# Pairing a minibinder with an exposed strand of HslJ

An exposed β-strand offers backbone hydrogen bonds to almost any partner strand, so a selective binder must also fit the side chains around it. On the heat shock protein HslJ from Sinobacterium, this meant covering a low, largely nonpolar stretch from Gly84 to Thr89 while accommodating the charge of Arg90 at its end and a neighboring helix bearing Leu105, Gln106, Pro109 and Lys110.

Target sequence: MKKILLAALIASTAACSQLNGVTDMMSSDSLVGKWDISSINNEAVNEDSKAYIEFGKDGKVHGNSSCNNFTGGFDIAKMGLDFGPIAGTRKLCDNAANLQETKLLQALPKVSDYGIEDGGLVLKDAEGNTLVKAQRQ

Starting binder, 64 residues: DNKYLAIWFLVPAKDEEESKEKRESVIKEVAKENGVDDYEIVYLYYRKFLENVYRYDVLLRILN

A model of the two together, with the target as the first chain:
Amino acid sequence: MKKILLAALIASTAACSQLNGVTDMMSSDSLVGKWDISSINNEAVNEDSKAYIEFGKDGKVHGNSSCNNFTGGFDIAKMGLDFGPIAGTRKLCDNAANLQETKLLQALPKVSDYGIEDGGLVLKDAEGNTLVKAQRQ
Amino acid sequence: DNKYLAIWFLVPAKDEEESKEKRESVIKEVAKENGVDDYEIVYLYYRKFLENVYRYDVLLRILN
Repeated sequence: MKKILLAALIASTAACSQLNGVTDMMSSDSLVGKWDISSINNEAVNEDSKAYIEFGKDGKVHGNSSCNNFTGGFDIAKMGLDFGPIAGTRKLCDNAANLQETKLLQALPKVSDYGIEDGGLVLKDAEGNTLVKAQRQ
Repeated sequence: DNKYLAIWFLVPAKDEEESKEKRESVIKEVAKENGVDDYEIVYLYYRKFLENVYRYDVLLRILN
């Protein structure tokens, strides 16, 4: 009787909410760290690319496009990923680096979901299309 | 000595008015992250960048 009532209460009211909270913490820890960007919109980054994105435990993201550094906020909820405002300094680099930066800046605001498999990160839009692929550093 | 900081930022916003409401706090945060506590806006350009996203390009003169 007591065990069944406790399990029912946990399953119906608290377990899903508490599990989502725990899942968000585990997903946050899984996402936390530095990721070397390997592709943008299914196109390989430039051969000499140093582009990366780093997710912090404090809900802040920062990285480099291979040209400018950028910073922003991020929020995860129930398997989703949303970026807040993204900002950076504005220097010019060579044409290939500038083009790669433009592609990355067009991709990041569209992100609404992510997945991690075998040390690979995939950032996705709301339709499930791949926007960015990266490897854990 | 005149020093400048050139920045850009992307603001999620449903329209131009919402982007204008958000831009000052974003500029202050980016300036602070770059060690700038006191500045004057010399140039501010913005445009719709994507659906529900505005891009700002701003030149700050550092007053420090």

In the starting model, the binder's first strand paired with the target through backbone hydrogen bonds from Ala6 to Arg90, Trp8 to Gly88 and Leu10 to Ile86. The binder's helix lay over the target's Pro85 and Ala87, and its second strand reached the target's helix.

All structures here were modeled, and every effect on binding is a prediction rather than a measurement. A script chose the substitutions, and each round was compared with the current lead, the best design up to that point.

## The paired strand and its flanks

Round 1 tested K22R, and predicted affinity was essentially unchanged. Neither lysine nor arginine at this position in the binder's helix held a steady contact with the target, and the exchange preserved the positive charge. The starting design remained the current lead.

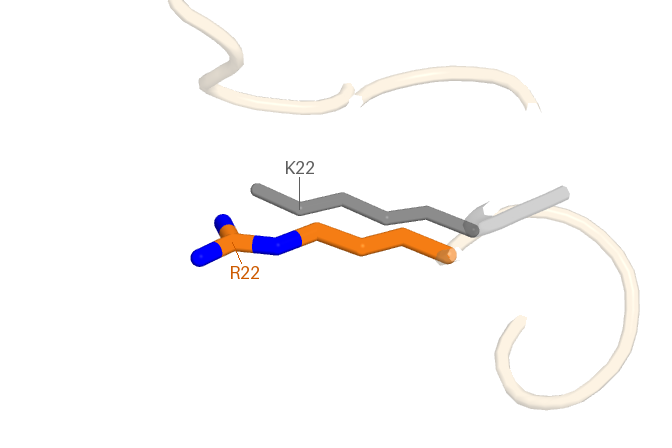
K22R, with no target residue near enough to draw; close-ups show the old side chain in gray, the new one in orange and target residues in blue. The close-ups each come from a single predicted structure, whose polar contacts are dashed; only those that persist from model to model count as bonds in the text.

In round 2, F9W/F49M was predicted to be very damaging and was dropped. The binder's Phe9 had rested on the target's Ala87, and its Phe49 on the target's Gln106. The variant could not be docked with confidence, so its contacts were unknown. A bulkier ring on the paired strand or the loss of a ring beside the target's helix could have been responsible.

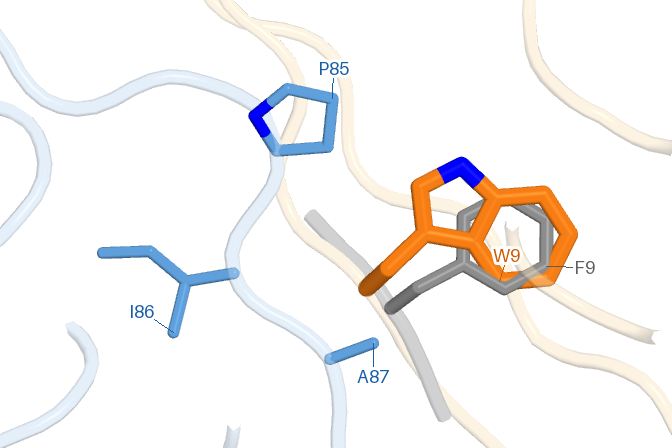
F9W beside the target's Pro85, Ile86 and Ala87.

With A6E/F9W in round 3, predicted affinity decreased, and the pair was set aside. The binder's Glu6 kept its backbone bond to the target's Arg90 and added packing and a salt bridge, while Trp9 still lay on the target's Ala87. However, the binder's Pro12 and Val26 left the target's Pro85, which Val11 now touched, and Val30 left Ala87. The larger indole may have propped the binder's helix away from the target, outweighing the new charge pair.

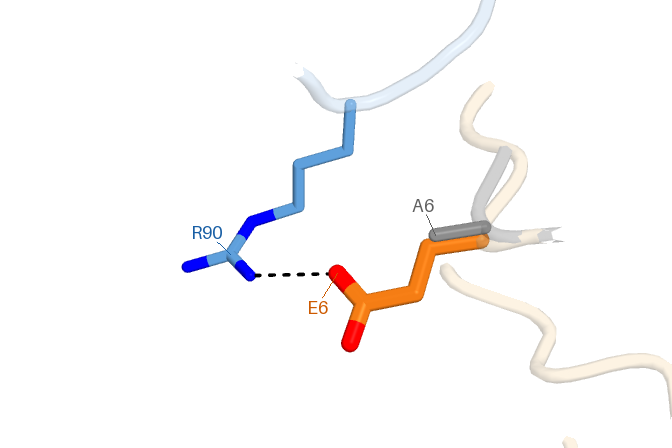
A6E next to the target's Arg90.

Round 4 introduced N2E, which was predicted to be harmless but brought no gain, so it was not kept. This loop position near the binder's N-terminus had no steady target contact before or after, leaving the added charge without an evident partner.

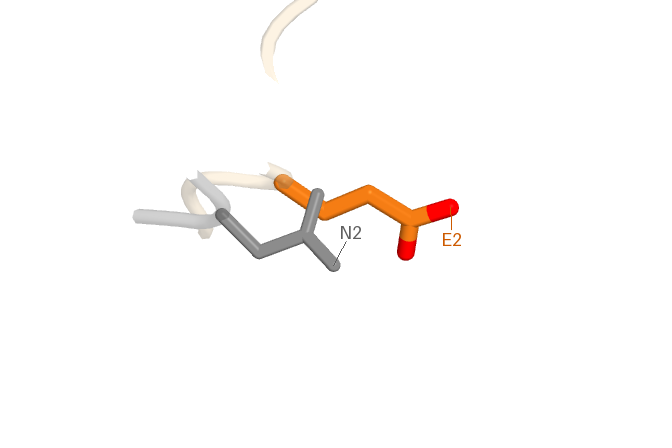
N2E, with no target residue close enough to be drawn.

Round 5 combined W8G/R55Q, and predicted affinity decreased sharply. The binder's Trp8 had covered the target's Phe70, Ile86, Ala87, Gly88, Arg90 and Leu105 and hydrogen-bonded to the Thr89 backbone. Glycine offers no such surface and is a poor strand former. Any relief from removing the binder's Arg55, close to the like-charged target Arg90, was probably swamped, although the rejected variant gave no reliable complex to inspect.

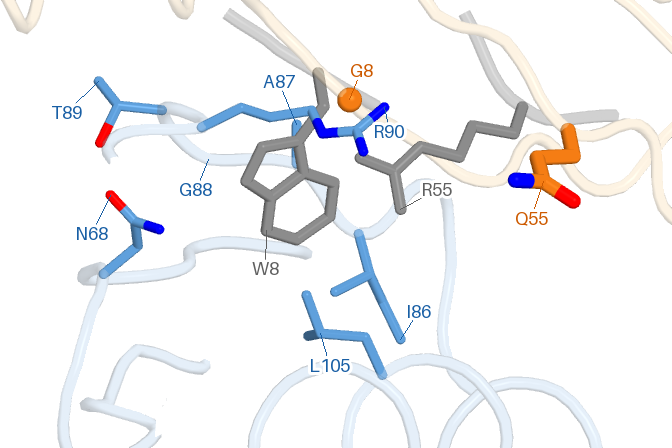
W8G/R55Q, with target residues including Ile86, Gly88, Arg90 and Leu105.

L5Y/F49H, in round 6, was predicted to be harmful and was discarded. The binder's Leu5 had only grazed the target's Thr89, and Tyr5 found no steady partner. At binder position 49, packing on the target's Gln106 gave way to a histidine hydrogen bond with the backbone of Leu105. That polar contact may have been a poor exchange for the phenyl surface, though the substitutions were not separated.

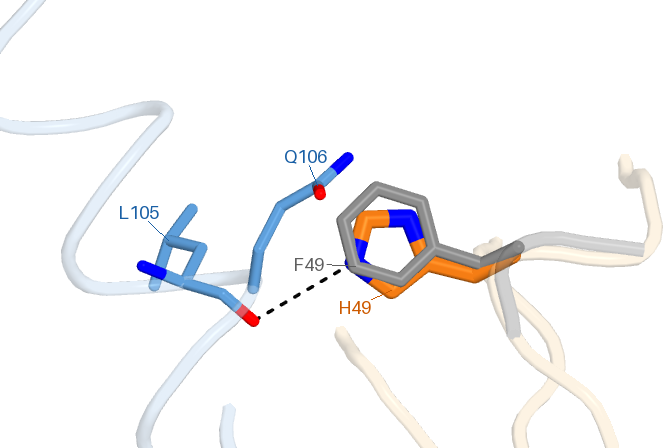
F49H beside the target's Leu105 and Gln106.

## Around the target's Thr89 and Thr71

Round 7 tested I7L/K20F. Predicted affinity increased, and the variant became the current lead. The binder's Ile7 had only brushed the target's Gly88, Thr89 and Arg90, whereas Leu7 settled against Thr89. Leucine branches one carbon farther from the backbone, which may have suited the threonine's surface. Binder position 20, in the helix, made no steady target contact as either residue, so the visible change was at position 7.

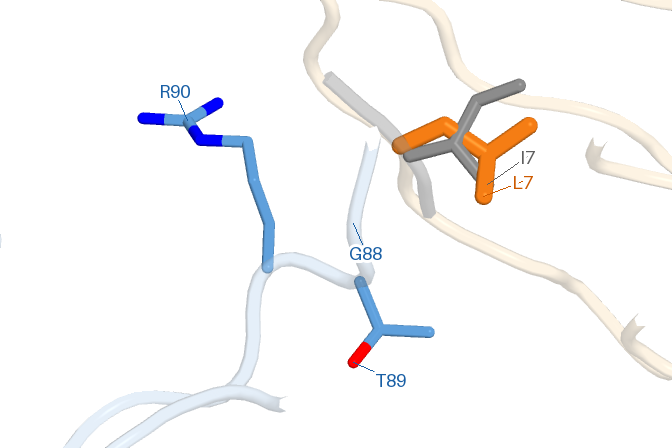
I7L alongside the target's Gly88, Thr89 and Arg90.

For L5Y/E33D in round 8, the prediction was a large decrease in affinity, and the current lead stood. The binder's Tyr5 now packed on the target's Thr89, but Leu7 lost its hold there, suggesting competition for one small surface. The binder's Asp33, like Glu33 in the current lead, made only marginal contact with the target's Lys60 and Thr71. These modest shifts did not fully explain the size of the loss.

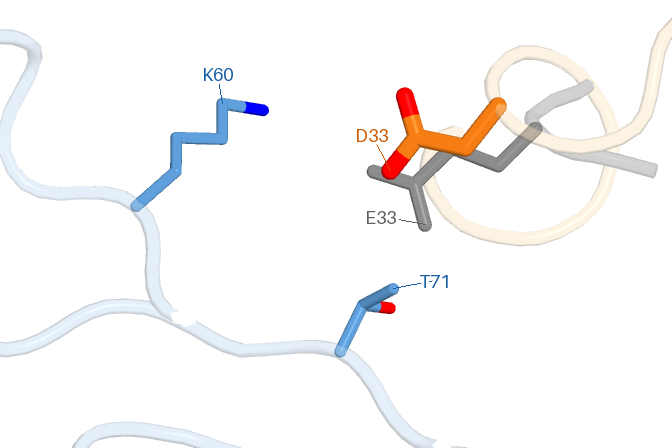
E33D near the target's Lys60 and Thr71.

Round 9 made L7E/V26I, a pair predicted to be strongly harmful and not retained. The binder's Glu7 merely skimmed the target from Ala87 to Arg90, giving up leucine's packing on Thr89 without forming a salt bridge. Ile26 stayed on the target's Pro85, as valine had. The binder also lost the Ala6 backbone bond to the target's Arg90, Leu10 packing on Pro109 and Val30 packing on Ala87, suggesting that the whole interface had loosened.

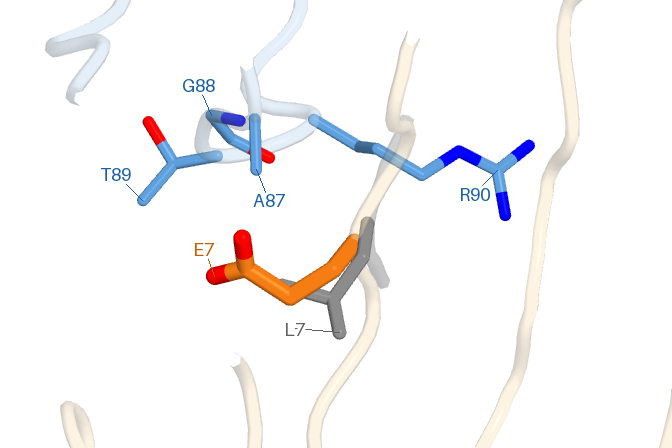
L7E facing the target's Ala87, Gly88, Thr89 and Arg90.

## Between the target's strand and helix

In round 10, W8Y/K28R was predicted to be advantageous and was carried forward. The binder's Tyr8 kept the backbone bond to the target's Gly88 and packed on Ala87, Gly88, Thr89, Arg90 and Leu105. It gave up tryptophan's contacts with Phe70 and Ile86 and its hydrogen bond to the Thr89 backbone. Position 28 in the binder's helix had no steady target contact either way. The smaller ring may have seated more easily, but the contacts did not establish why the pair gained.

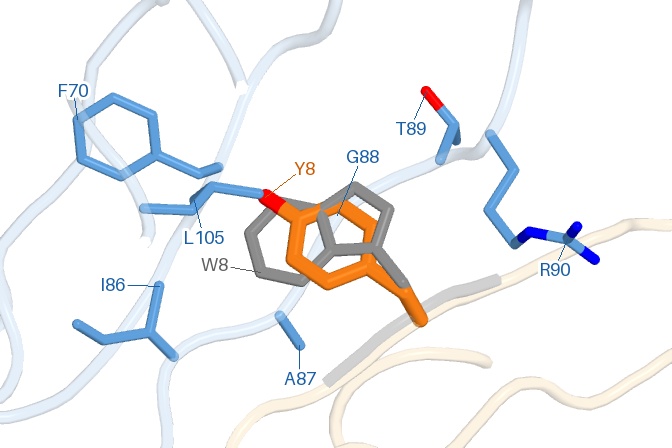
W8Y among target residues including Phe70, Gly88, Thr89, Arg90 and Leu105.

Round 11 brought F9A/R47Y, and predicted affinity increased, making this the current lead. The binder's Ala9 only lightly touched the target's Ile86 and Ala87, where Phe9 had packed on Ala87. Meanwhile the binder's Val11 and Lys22 reached the target's Pro85, and Leu5 reached Thr89. Removing the ring may have let the surfaces close together, consistent with the poor results for both Trp9 variants. Binder position 47 had no steady target contact before or after, but an indirect contribution remained possible.

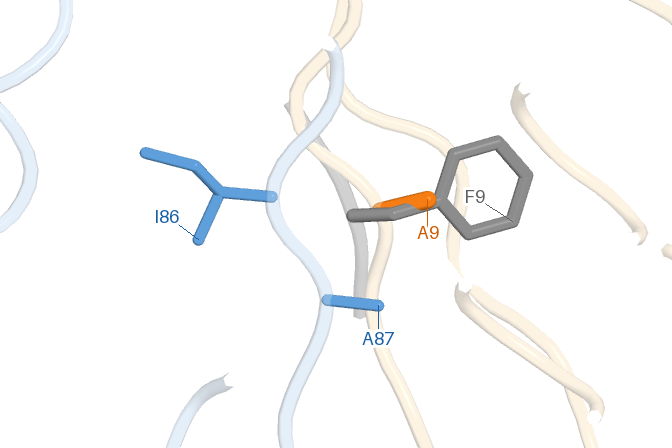
F9A opposite the target's Ile86 and Ala87.

K22P/F49L followed in round 12, with a steep decrease in predicted affinity, and was rejected. The binder's Pro22 lost lysine's contact with the target's Pro85, and proline, lacking a backbone NH, probably disturbed the helix. The binder's Leu49 scarcely reached the target's Gln106, whereas Phe49 had covered both Leu105 and Gln106. Leu5 also left the target's Thr89. Either substitution could have accounted for much of the loss.

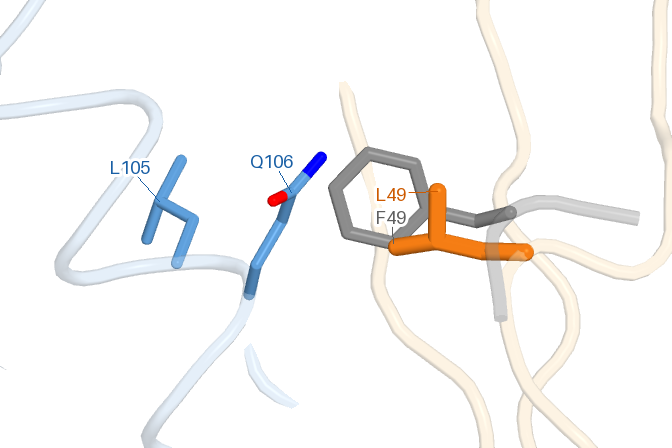
F49L next to the target's Leu105 and Gln106.

Round 13 tested the reversion L7I alone. It was predicted to be harmful, so leucine stayed. In these models both side chains only brushed the target's Gly88, Thr89 and Arg90, but with isoleucine the binder's Leu5 lost its packing on Thr89. This isolated comparison supported a preference for leucine, perhaps because branching next to the backbone altered how the strand sat.

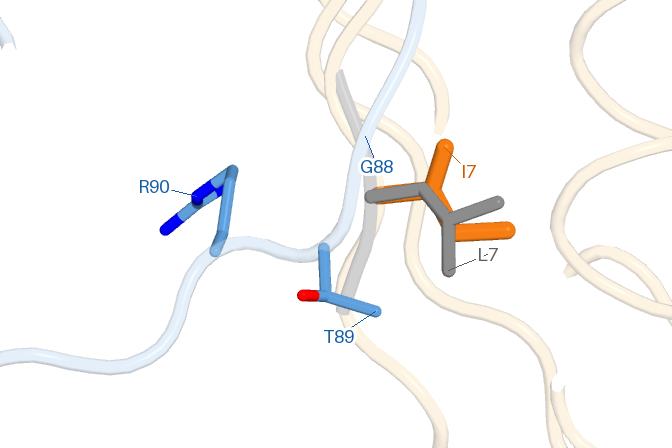
L7I beside the target's Gly88, Thr89 and Arg90.

## The binder's helix and the two ends of the paired strand

With E21R in round 14, predicted affinity increased, and the substitution joined the current lead. Neither residue at this binder helix position steadily touched the target. Elsewhere, the binder's Leu10 gained packing on the target's Ile86, and the Val58 backbone gained a hydrogen bond to Arg90. The contacts of the binder's Leu5 with Thr89, and of Val11 and Lys22 with Pro85, disappeared. The charge reversal apparently acted indirectly, by a route the contacts did not reveal.

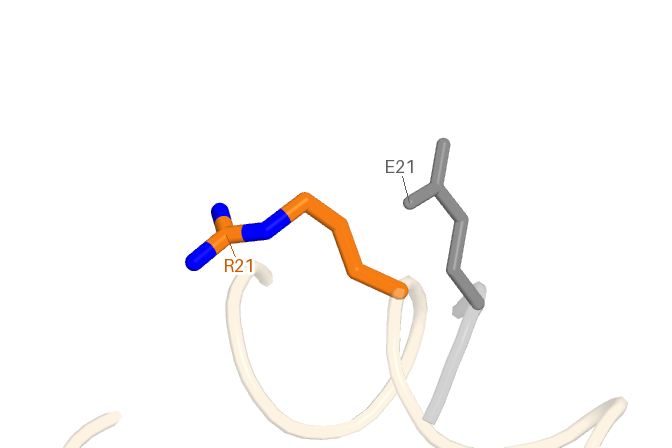
E21R, with the previous binder laid onto the new pose and no target residue near enough to draw.

In round 15, D57N was predicted to be damaging and was not adopted. Both side chains, on the binder's third strand, packed against the target's Arg90, but asparagine lacks the complementary negative charge. The binder lost the Val58 hydrogen bond to Arg90 and Leu10 packing on Ile86. New contacts from its Val26, Glu33 and Val53 to the target's Ala87, Thr71 and Pro109, respectively, did not compensate. Since the shape hardly changed, charge was the likeliest cause.

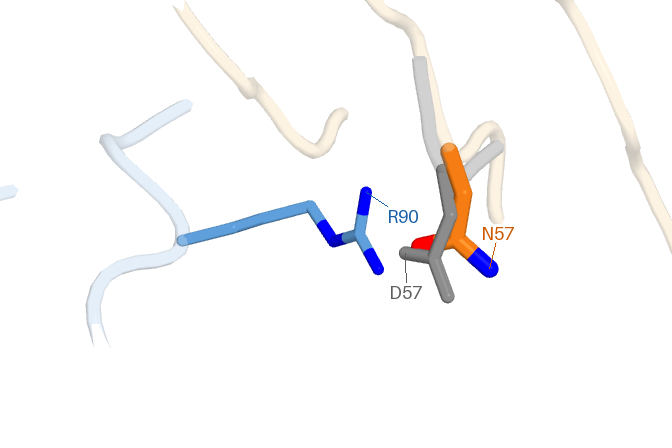
D57N against the target's Arg90.

Round 16 paired V30D/D57S; predicted affinity decreased greatly, and the current lead was kept. No dependable binding arrangement emerged. The binder's Val30 had covered the target's Ala87 and Gly88, where a carboxylate would probably be buried without a partner. Ser57 also removed the binder's negative charge beside the target's Arg90, so there were plausible penalties at both sites.

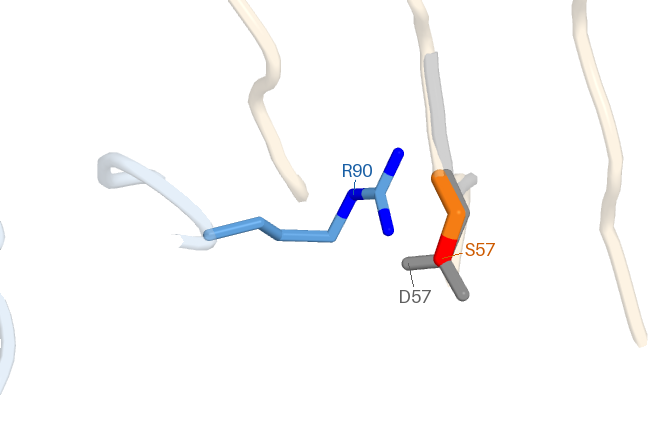
D57S near the target's Arg90, with the variant laid onto the earlier design's pose.

L7Y/N34S, tested in round 17, was predicted to be harmful and was left behind. The binder's Leu7 had packed on the target's Thr89 and hydrogen-bonded to Arg90 through its backbone, whereas Tyr7 made only glancing contacts. Ser34 lost asparagine's faint touch on Thr89. The binder's Ala6 disengaged from the target's Arg90 and Leu10 from packing on Ile86, while Val53 reached Pro109 and Arg55 approached the like-charged Arg90. The ring may have been too large for this end of the strand.

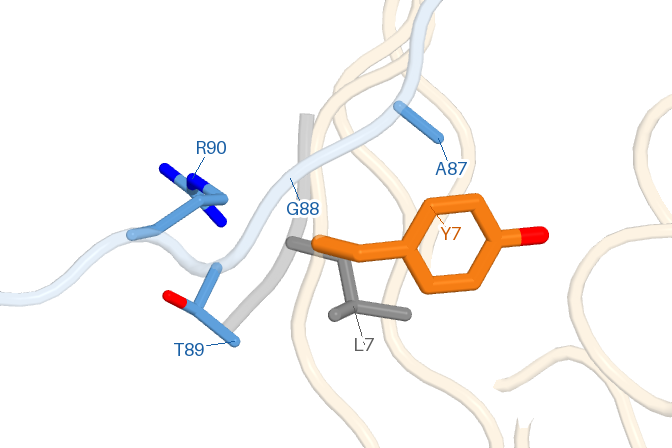
L7Y alongside the target's Ala87, Gly88, Thr89 and Arg90.

In round 18, L10F/L50W decreased predicted affinity and was not kept. The binder's Phe10 retained the backbone bond to the target's Ile86 and contact with Leu105, but traded packing on Ile86 for Pro109. Trp50 touched only the target's Lys110, whereas Leu50 had also covered Gln106 and Pro109. The binder's Phe49 shifted from Leu105 to Pro109, and Val58 lost its bond to Arg90. Together, the larger rings seemed to fit the target's helix less well than the leucines.

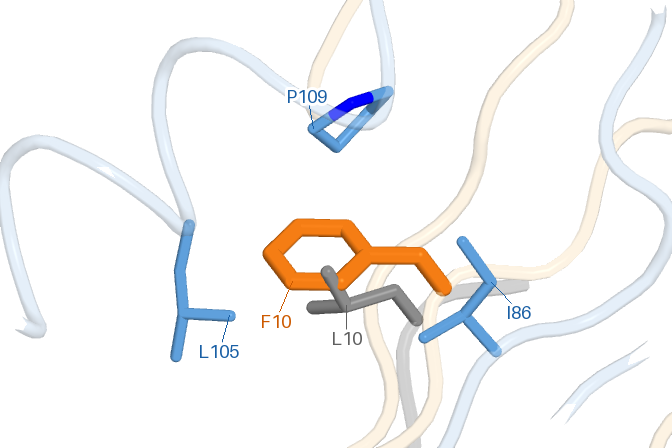
L10F among the target's Ile86, Leu105 and Pro109.

## What the HslJ site asks of a binder

The best design was the one reached in round 14, carrying I7L/W8Y/F9A/K20F/E21R/K28R/R47Y. Its predicted affinity was far higher than that of the start, and its interface was modeled with confidence.

Final binder: DNKYLALYALVPAKDEEESFRKRESVIREVAKENGVDDYEIVYLYYYKFLENVYRYDVLLRILN

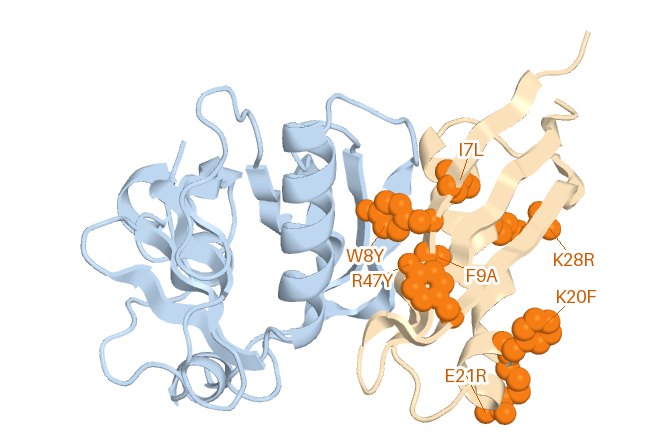
The whole final complex, with the target in pale blue, the binder in pale orange and side chains that differ from the start as orange spheres.

The predictions favored a strand paired through binder positions 6, 8 and 10 with the target's Arg90, Gly88 and Ile86. Along it, they favored leucine at 7 against the target's Thr89, an aromatic ring at 8 reaching Leu105, a small residue at 9 and leucine at 10. The binder's Pro12, Val26 and Val30 supplied nonpolar cover from Gly84 to Gly88, while Phe49 and Leu50 met the target's helix.

Polar groups were favored at the margins. The binder's Asp57 lay against the target's Arg90, which also hydrogen-bonded to Tyr43 and the backbones of Leu7 and Val58, while the binder's Glu33 formed a salt bridge with the target's Lys60. Only Leu7, Arg21 and Asp57 were shown to be preferred by single substitutions, with Arg21 apparently acting from outside the interface. The other preferences rested on paired changes or modeled contacts.

With that caution, the predictions argued against glycine at binder position 8, larger rings at 7, 9, 10 or 50, acids at 7 or 30, proline within the helix, replacing Phe49 and neutralizing Asp57. They favored a close fit over the target's low strand surface more than added bulk or any single new polar bond.